# Substitutions in a nanobody against a DNA methyltransferase domain protein

The target is the methylated-DNA-[protein]-cysteine S-methyltransferase DNA binding domain-containing protein from Micrococcales.

Target sequence: MDDLRVERILRAVECVPRGRVATYGLIGKVVGEVPRVIGWTMHAWGSEQRWWRIVNAAGTIPGHTARALPHWRDEGLLAASASGVPGADVEPGAARVDLPRVLMEHQALERAWREATADLPSLEQIPGGPRR

Starting nanobody, numbered sequentially rather than by an antibody scheme: QLQLVESGGGLVQAGGSLRLSCTASGRAYYMGWFRQGPGKEREFVARIAWSDGYTYYADSVKGRFTISRDNAKNTLYLQMNSLKSEDTAVYYCAARKRVIRFTVDGIDSWGKGTRVTVSS

This is the structural model for those sequences.
Amino acid sequence: MDDLRVERILRAVECVPRGRVATYGLIGKVVGEVPRVIGWTMHAWGSEQRWWRIVNAAGTIPGHTARALPHWRDEGLLAASASGVPGADVEPGAARVDLPRVLMEHQALERAWREATADLPSLEQIPGGPRR
Amino acid sequence: QLQLVESGGGLVQAGGSLRLSCTASGRAYYMGWFRQGPGKEREFVARIAWSDGYTYYADSVKGRFTISRDNAKNTLYLQMNSLKSEDTAVYYCAARKRVIRFTVDGIDSWGKGTRVTVSS
């Protein structure tokens, strides 16, 4: 995947503020990529980013949920446990975010992303530039 | 290209502290610090996102160094605590216009560097 596609995706990730999350599907809808491409990009490039804010539709990050948990506690993202207390008695690998409460609004993310990428060339063919 | 001017380098005893500053002529997507020790390649130290202040550190300095910024003054800081002899290096302010490739080869603008010497 070329650097410009990766850059556009990662700028959408960076538009997700503290206290909010986005799903791979939401990021994909905003940037014009399928969720699998978002997932691959986070795997290949995301380790230095705010990766704990990008989750699947279940509100988890498979294989990484235990490592995300401290970040989710710090940012108030956790779903309530069966006891009704967020994060209480939750196995680290079973934790999840409270998607209905913390999911970033689509239009807000789209506006932030358009502003954040205004300086980037489009993904259309650039006159005189290299072919994709 | 941004003009980046570092200051604050000097001689300090091991275990001591020092604060570096970098004044920039404008803004970039990321700003940060690299360093080059004697006989070594230039290496990443820390970076900060200009928009919201999110920070990222090399493992070797995590917990000891703190990067921060003053957006009104276009100034970047590196607070270095618990200094060790292996922190002896020329420290370079760096700016990147993109998220990806905050690396020596990807940096768009460098400062001239400021020397830090940590004596035992």
């Amino acid at each position: 995947m070329d650097d410009l596609r990766v850059e556009r995706i990662l700028r959408a990730v960076e538009c997700v503020p503290r206290g909010r999350v986005a799903t791979y599907g939401l990021i994909g809808k905003v940037v014009g990529e399928v969720p699998r491409v978002i997932g691959w990009t986070m795997h290949a490039w995301g380790s230095e980013q705010r990766w704990w804010r990008i989750v699947n539709a279940a509100g988890t990050i498979p294989g990484h949920t235990a490592r995300a948990l401290p970040h989710w506690r710090d940012e108030g993202l956790l779903a309530a446990s069966a006891s009704g207390v967020p994060g209480a008695d939750v196995e680290p690998g079973a934790a999840r975010v409270d998607l209905p409460r913390v999911l970033m609004e689509h239009q807000a993310l789209e506006r932030a992303w358009r502003e954040a990428t205004a300086d980037l060339p489009s993904l259309e063919q650039i006159p005189g530039g290299p072919r994709r | 290209q941004l003009q980046l001017v570092e200051s604050g380098g000097g001689l300090v005893q091991a275990g001591g502290s020092l604060r570096l500053s970098c004044t920039a002529s404008g803004r970039a997507y990321y700003m940060g610090w690299f360093r080059q020790g004697p006989g070594k390649e230039r290496e990443f130290v820390a970076r900060i996102a200009w928009s919201d202040g999110y920070t990222y550190y090399a493992d070797s300095v995590k917990g000891r160094f703190t990067i921060s910024r003053d957006n009104a003054k276009n100034t970047l800081y590196l607070q270095m605590n618990s200094l060790k002899s292996e922190d002896t290096a020329v420290y370079y302010c760096a700016a990147r216009k993109r998220v990806i490739r905050f690396t020596v080869d990807g940096i768009d603008s460098w400062g001239k560097g400021t020397r830090v010497t940590v004596s035992s």

All structures and binding outcomes described here are computed predictions, not experimental measurements.

(1) Carrying Tyr30Trp, the binder is predicted to attach to the target less firmly. The binder's Tyr30 hydrogen bonds to target Glu14 and Gln49, whereas tryptophan only grazes Gln49, and neighbouring Tyr29 also loses its bond to Glu14. New bonds from binder Tyr56 to the target backbone at Glu48 and Gln49 do not make up the difference. The larger ring, lacking a hydroxyl, probably suits this polar patch less well. The starting design remains the baseline.

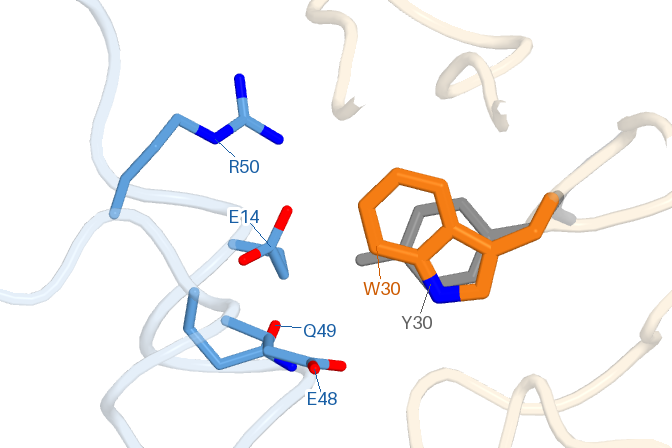
Tyr30Trp, with the old side chain in gray, the new one in orange, and target Glu14, Glu48, Gln49 and Arg50 in blue. Throughout, dashed lines are the polar contacts of just the one model drawn; the text counts only contacts that most of the models share.

(2) If Tyr29Phe is applied to the binder, predicted binding goes down sharply. In the baseline, Tyr29 lies against target Arg11 and Glu14 and hydrogen bonds to the latter. The mutant cannot be placed reliably on the target. Since only the hydroxyl is removed, a polar tip on this ring appears to matter, although that need not mean the particular bond to Glu14 is essential.

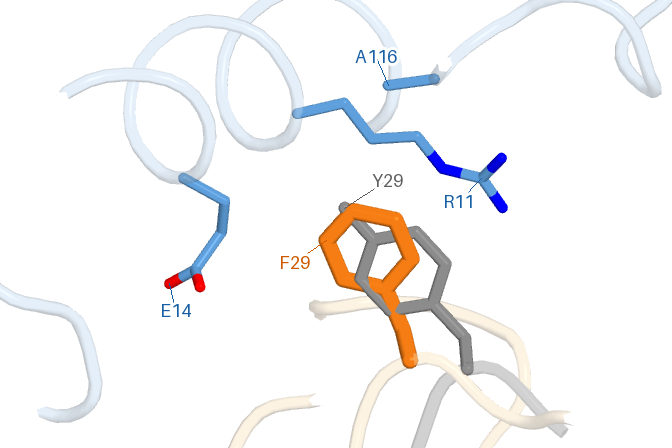
Tyr29Phe beside target Arg11, Glu14 and Ala116.

(3) Val99Ile makes modelled binding stronger. Valine hydrogen bonds through its backbone to target Glu7 and rests against Glu7, Leu10 and Glu14, along one helix face. Isoleucine keeps all of this and also reaches target Arg11. Its extra carbon plausibly fills space beside the leucine and the aliphatic stems of the charged residues. This mutant becomes the baseline.

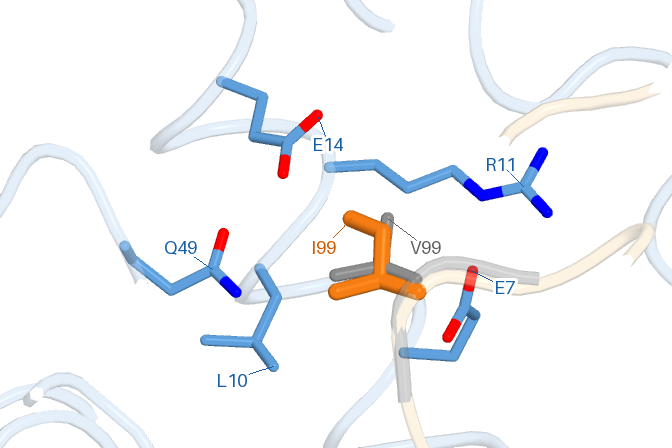
Val99Ile with target Glu7, Leu10, Arg11, Glu14 and Gln49.

(4) As a result of Ile100Trp, predicted affinity decreases greatly. The binder's Ile100 sits against target Asp3 and Trp45, with its backbone bonded to Glu7. With tryptophan, no dependable arrangement of the complex emerges, so there are no new contacts to compare. The indole may simply be too bulky for a site where the main chain is held close to the target.

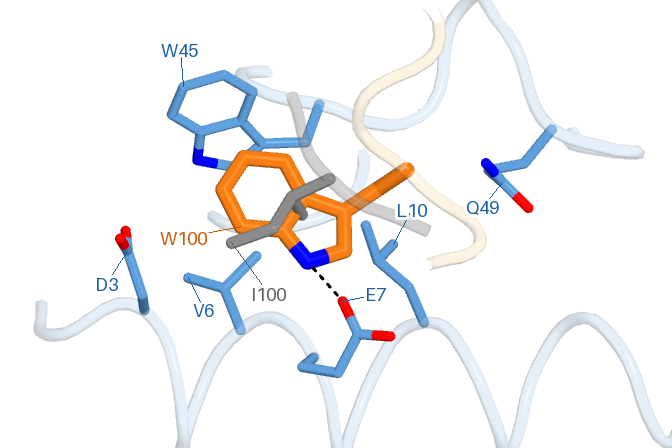
Ile100Trp among target Asp3, Val6, Glu7, Leu10 and Trp45.

(5) Carrying Asp52Pro, the binder is expected to attach far less firmly. Its Asp52 forms a salt bridge with target Arg50, while the mutant's position on the target is uncertain. Proline both removes the negative charge and restricts the backbone. Either could account for the loss, and this substitution does not separate them.

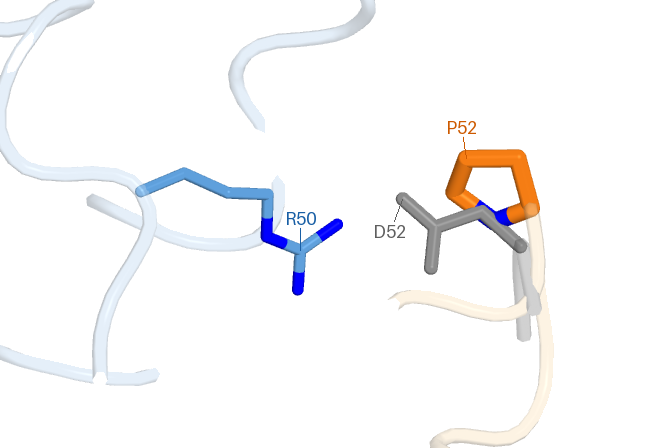
Asp52Pro near target Arg50, with the mutant laid onto the baseline's pose.

(6) If Ile99Tyr is applied, computed binding goes down steeply. Isoleucine fits against target Glu7, Leu10, Arg11 and Glu14, but the tyrosine mutant has no trustworthy binding mode. A likely reading is that the space which accepts an extra carbon cannot take a long, rigid aromatic ring.

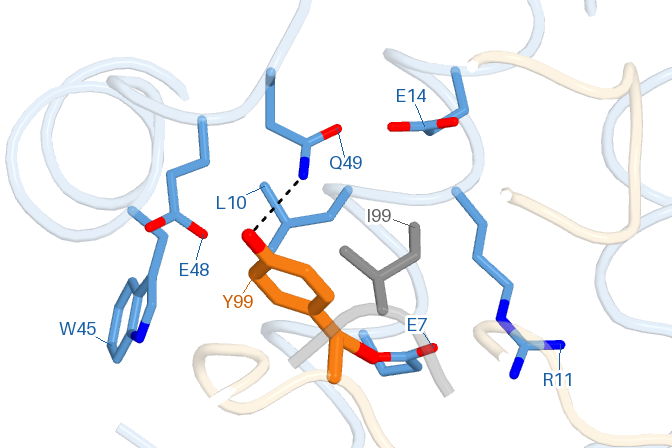
Ile99Tyr with target Glu7, Leu10, Arg11, Glu14 and Trp45.

(7) Ile99Arg makes predicted binding much weaker. Target Glu7 and Glu14 might seem natural partners for arginine, yet isoleucine's close fit gives way to a complex too uncertain to interpret. The site also includes target Leu10, and it seems to call for compact hydrophobic bulk more than for an opposite charge. The baseline still carries Val99Ile alone.

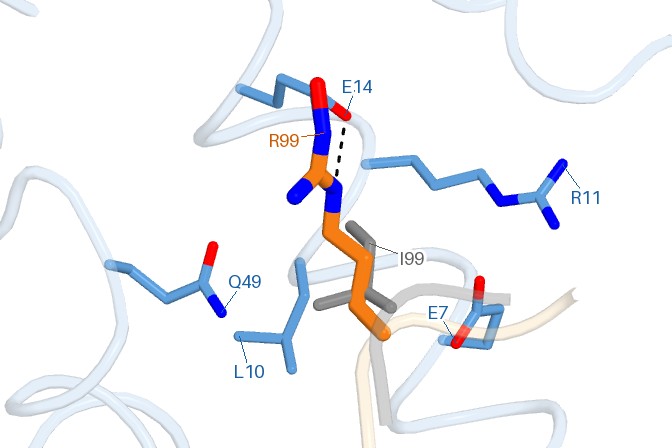
Ile99Arg beside target Glu7, Leu10, Arg11, Glu14 and Gln49.

(8) As a result of Arg98Ser, modelled affinity decreases. The binder's Arg98 leans on target Glu7, in a packing contact rather than a salt bridge. Serine only brushes Glu7 and Arg11 of the target. This suggests that position 98 contributes by covering surface, which a short side chain does poorly.

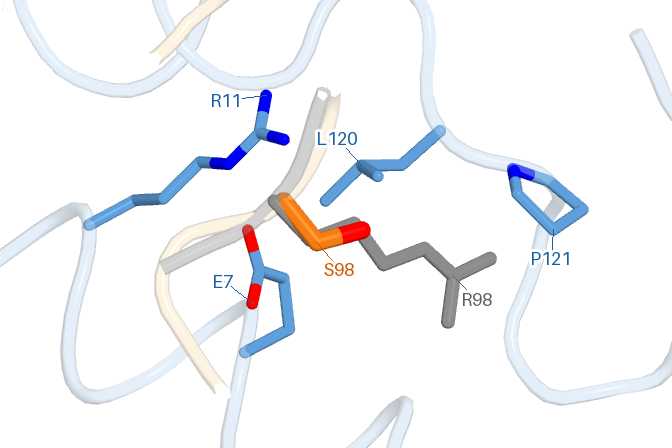
Arg98Ser with target Glu7, Arg11, Leu120 and Pro121.

(9) Carrying Arg98Tyr, the binder is predicted to attach more firmly. Tyrosine preserves the contact with target Glu7 and adds one with Leu120, in a target loop. The positive charge is apparently dispensable, and a broad ring probably spans the gap between the helix and this leucine better than arginine does. The baseline now carries Arg98Tyr and Val99Ile.

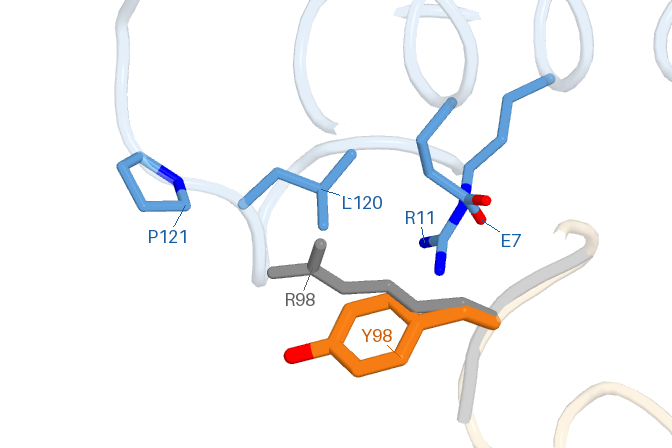
Arg98Tyr with target Glu7, Arg11, Leu120 and Pro121.

(10) If Ala49Thr is applied to the binder, predicted binding goes up. Alanine and threonine alike make only marginal contact with target Arg50. Elsewhere, binder Tyr29 and Tyr30 lose their hydrogen bonds to target Glu14, and Tyr30 no longer rests against it. The contacts do not explain the gain, though they imply that bonds to Glu14 are not indispensable. Ala49Thr joins the baseline.

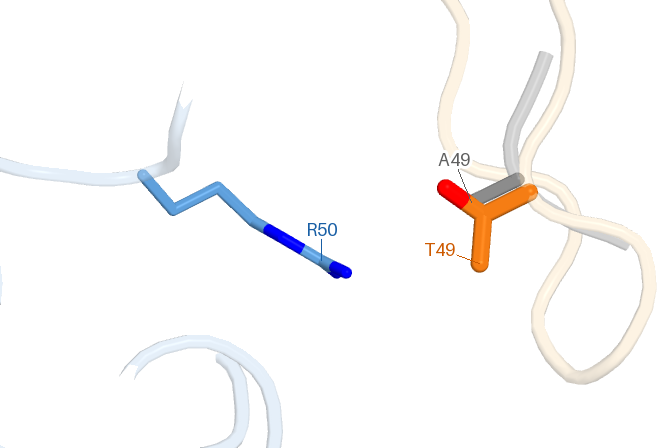
Ala49Thr near target Arg50.

(11) Tyr54Arg makes computed binding far weaker. The binder's Tyr54 lies against target Arg50 and Trp52. Arginine instead forms a salt bridge with target Glu14 and a hydrogen bond to the Glu48 backbone, while bringing its positive charge near Arg50. Binder Tyr29 moves from target Arg11 to Glu14, binder Arg47 loses its bond to the Glu48 backbone, and binder Arg101 gains packing against target Asp3. Lost ring contacts and charge repulsion probably outweigh the gains.

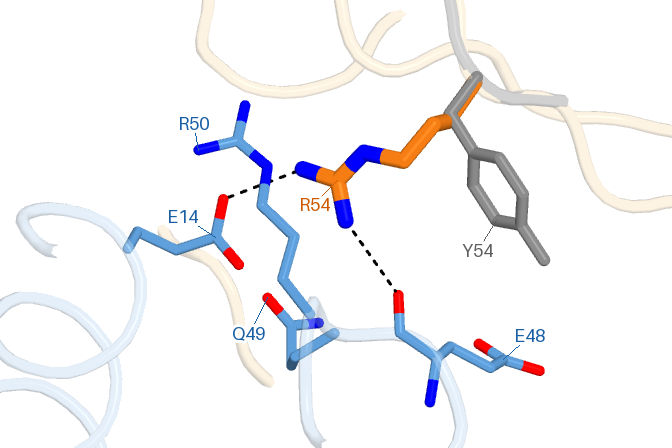
Tyr54Arg with target Glu14, Glu48, Gln49 and Arg50, the old binder laid onto the new pose.

(12) As a result of Ile99Arg, now made in the baseline containing Thr49 and Tyr98, expected affinity decreases greatly. Arginine keeps the backbone bond to target Glu7 and the contact with Leu10, and forms a salt bridge with Glu48, but gives up packing against Glu7 and Arg11. The binder also shifts: its Tyr29 bonds to target Glu14, and its Arg96 and Tyr98 engage target Asp3. Meanwhile its Tyr30, Arg47 and Tyr54 lose their respective links to target Gln49, the Glu48 backbone and Trp52. Accommodating arginine seems to disturb the wider interface.

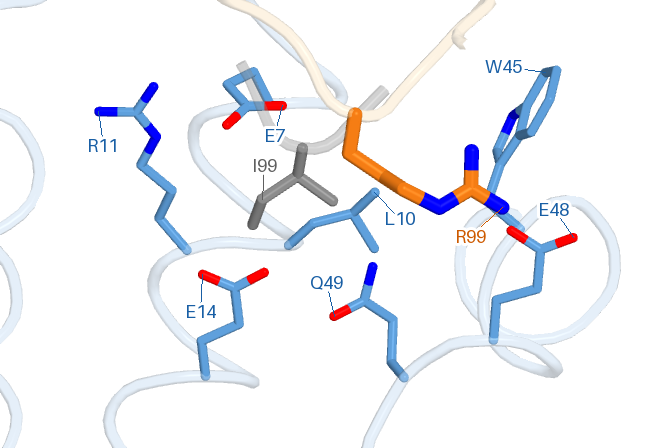
Ile99Arg among target Glu7, Leu10, Arg11, Glu14, Trp45 and Glu48.

(13) Carrying Ile99Val, a return to the starting residue, the binder is predicted to attach much less firmly. Valine retains the backbone bond to target Glu7 but loses isoleucine's packing against Glu7, Leu10 and Arg11. Binder Tyr54 also parts from target Trp52, although binder Tyr30 regains its bond to target Glu14. The backbone bond appears insufficient without a side chain that fills the site.

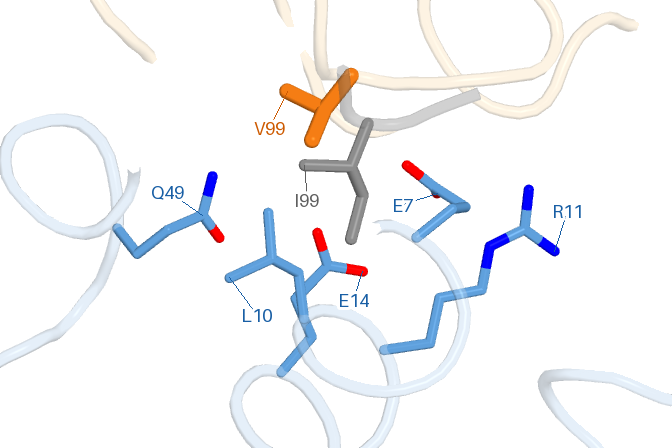
Ile99Val beside target Glu7, Leu10, Arg11, Glu14 and Gln49.

(14) If Tyr98Ser is applied, modelled binding goes down sharply. Serine hydrogen bonds to target Glu7, in place of the ring's packing against Glu7 and Leu120. Binder Ile99 gains a contact with target Gln49, but binder Ile100 loses both its contact with target Val6 and its backbone bond to Glu7. The tyrosine may therefore help seat the adjoining stretch of the binder as well as cover surface itself.

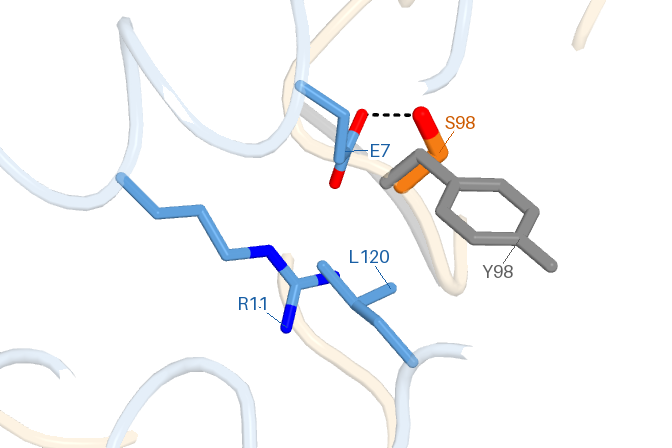
Tyr98Ser with target Glu7, Arg11 and Leu120.

(15) Tyr54Glu makes predicted binding much weaker. Glutamate stays against target Arg50 and forms salt bridges with Arg50 and Arg53, but lacks tyrosine's contact with Trp52. Since residues of either charge fare badly here, the aromatic ring is probably what matters. Salt bridges at a protein surface often repay little of the cost of stripping water from their charges. The baseline is unchanged.

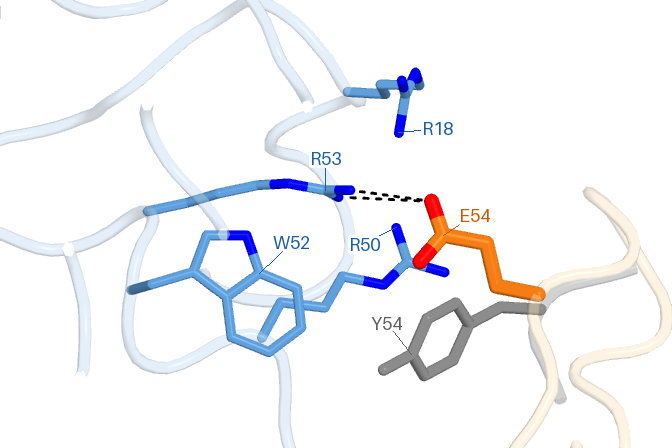
Tyr54Glu among target Arg18, Arg50, Trp52 and Arg53.

The best design is mutant 10, which carries Ala49Thr, Arg98Tyr and Val99Ile. It is predicted to bind far better than the starting nanobody, and its interface is modelled with confidence.

Final sequence: QLQLVESGGGLVQAGGSLRLSCTASGRAYYMGWFRQGPGKEREFVARITWSDGYTYYADSVKGRFTISRDNAKNTLYLQMNSLKSEDTAVYYCAARKYIIRFTVDGIDSWGKGTRVTVSS

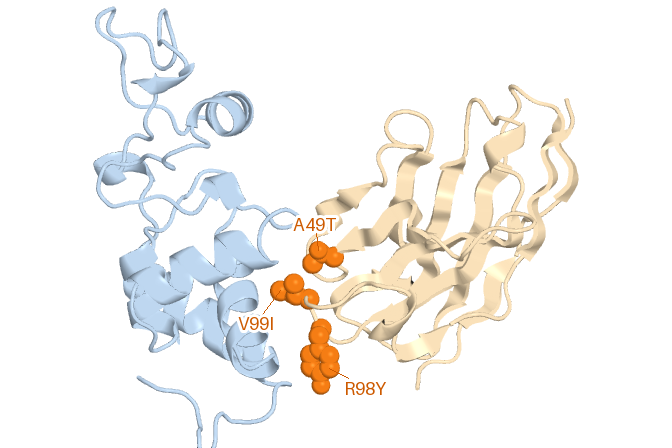
The final complex, with the target in pale blue, the binder in pale orange, and side chains that differ from the start as orange spheres.

The predictions favor a binder whose residues 97 to 101 fit closely along the target helix running through Asp3 and Arg11. Position 98 does best with a broad ring that reaches target Leu120, and positions 99 and 100 with isoleucine. Backbone hydrogen bonds link binder Lys97 to target Arg11 and both isoleucines to target Glu7, while binder Arg101 pairs with target Asp3.

Around target residues 48 to 52, the predictions favor an aromatic Tyr54 against Arg50 and Trp52, an acidic Asp52 paired with Arg50, and Tyr30 bonded to Gln49. Binder Arg47 and Tyr56 meet target Glu48, though neither is tested by substitution. Tyrosine is also preferred at binder position 29, against target Arg11, and threonine at 49, for reasons the contacts leave open.

The changes to avoid in the binder are large aromatics at 99 or 100, valine or arginine at 99, serine at 98, proline at 52, either charge at 54, phenylalanine at 29 and tryptophan at 30. Although this target surface is rich in charges, new salt bridges in these models do not compensate for the loss of well-fitted packing.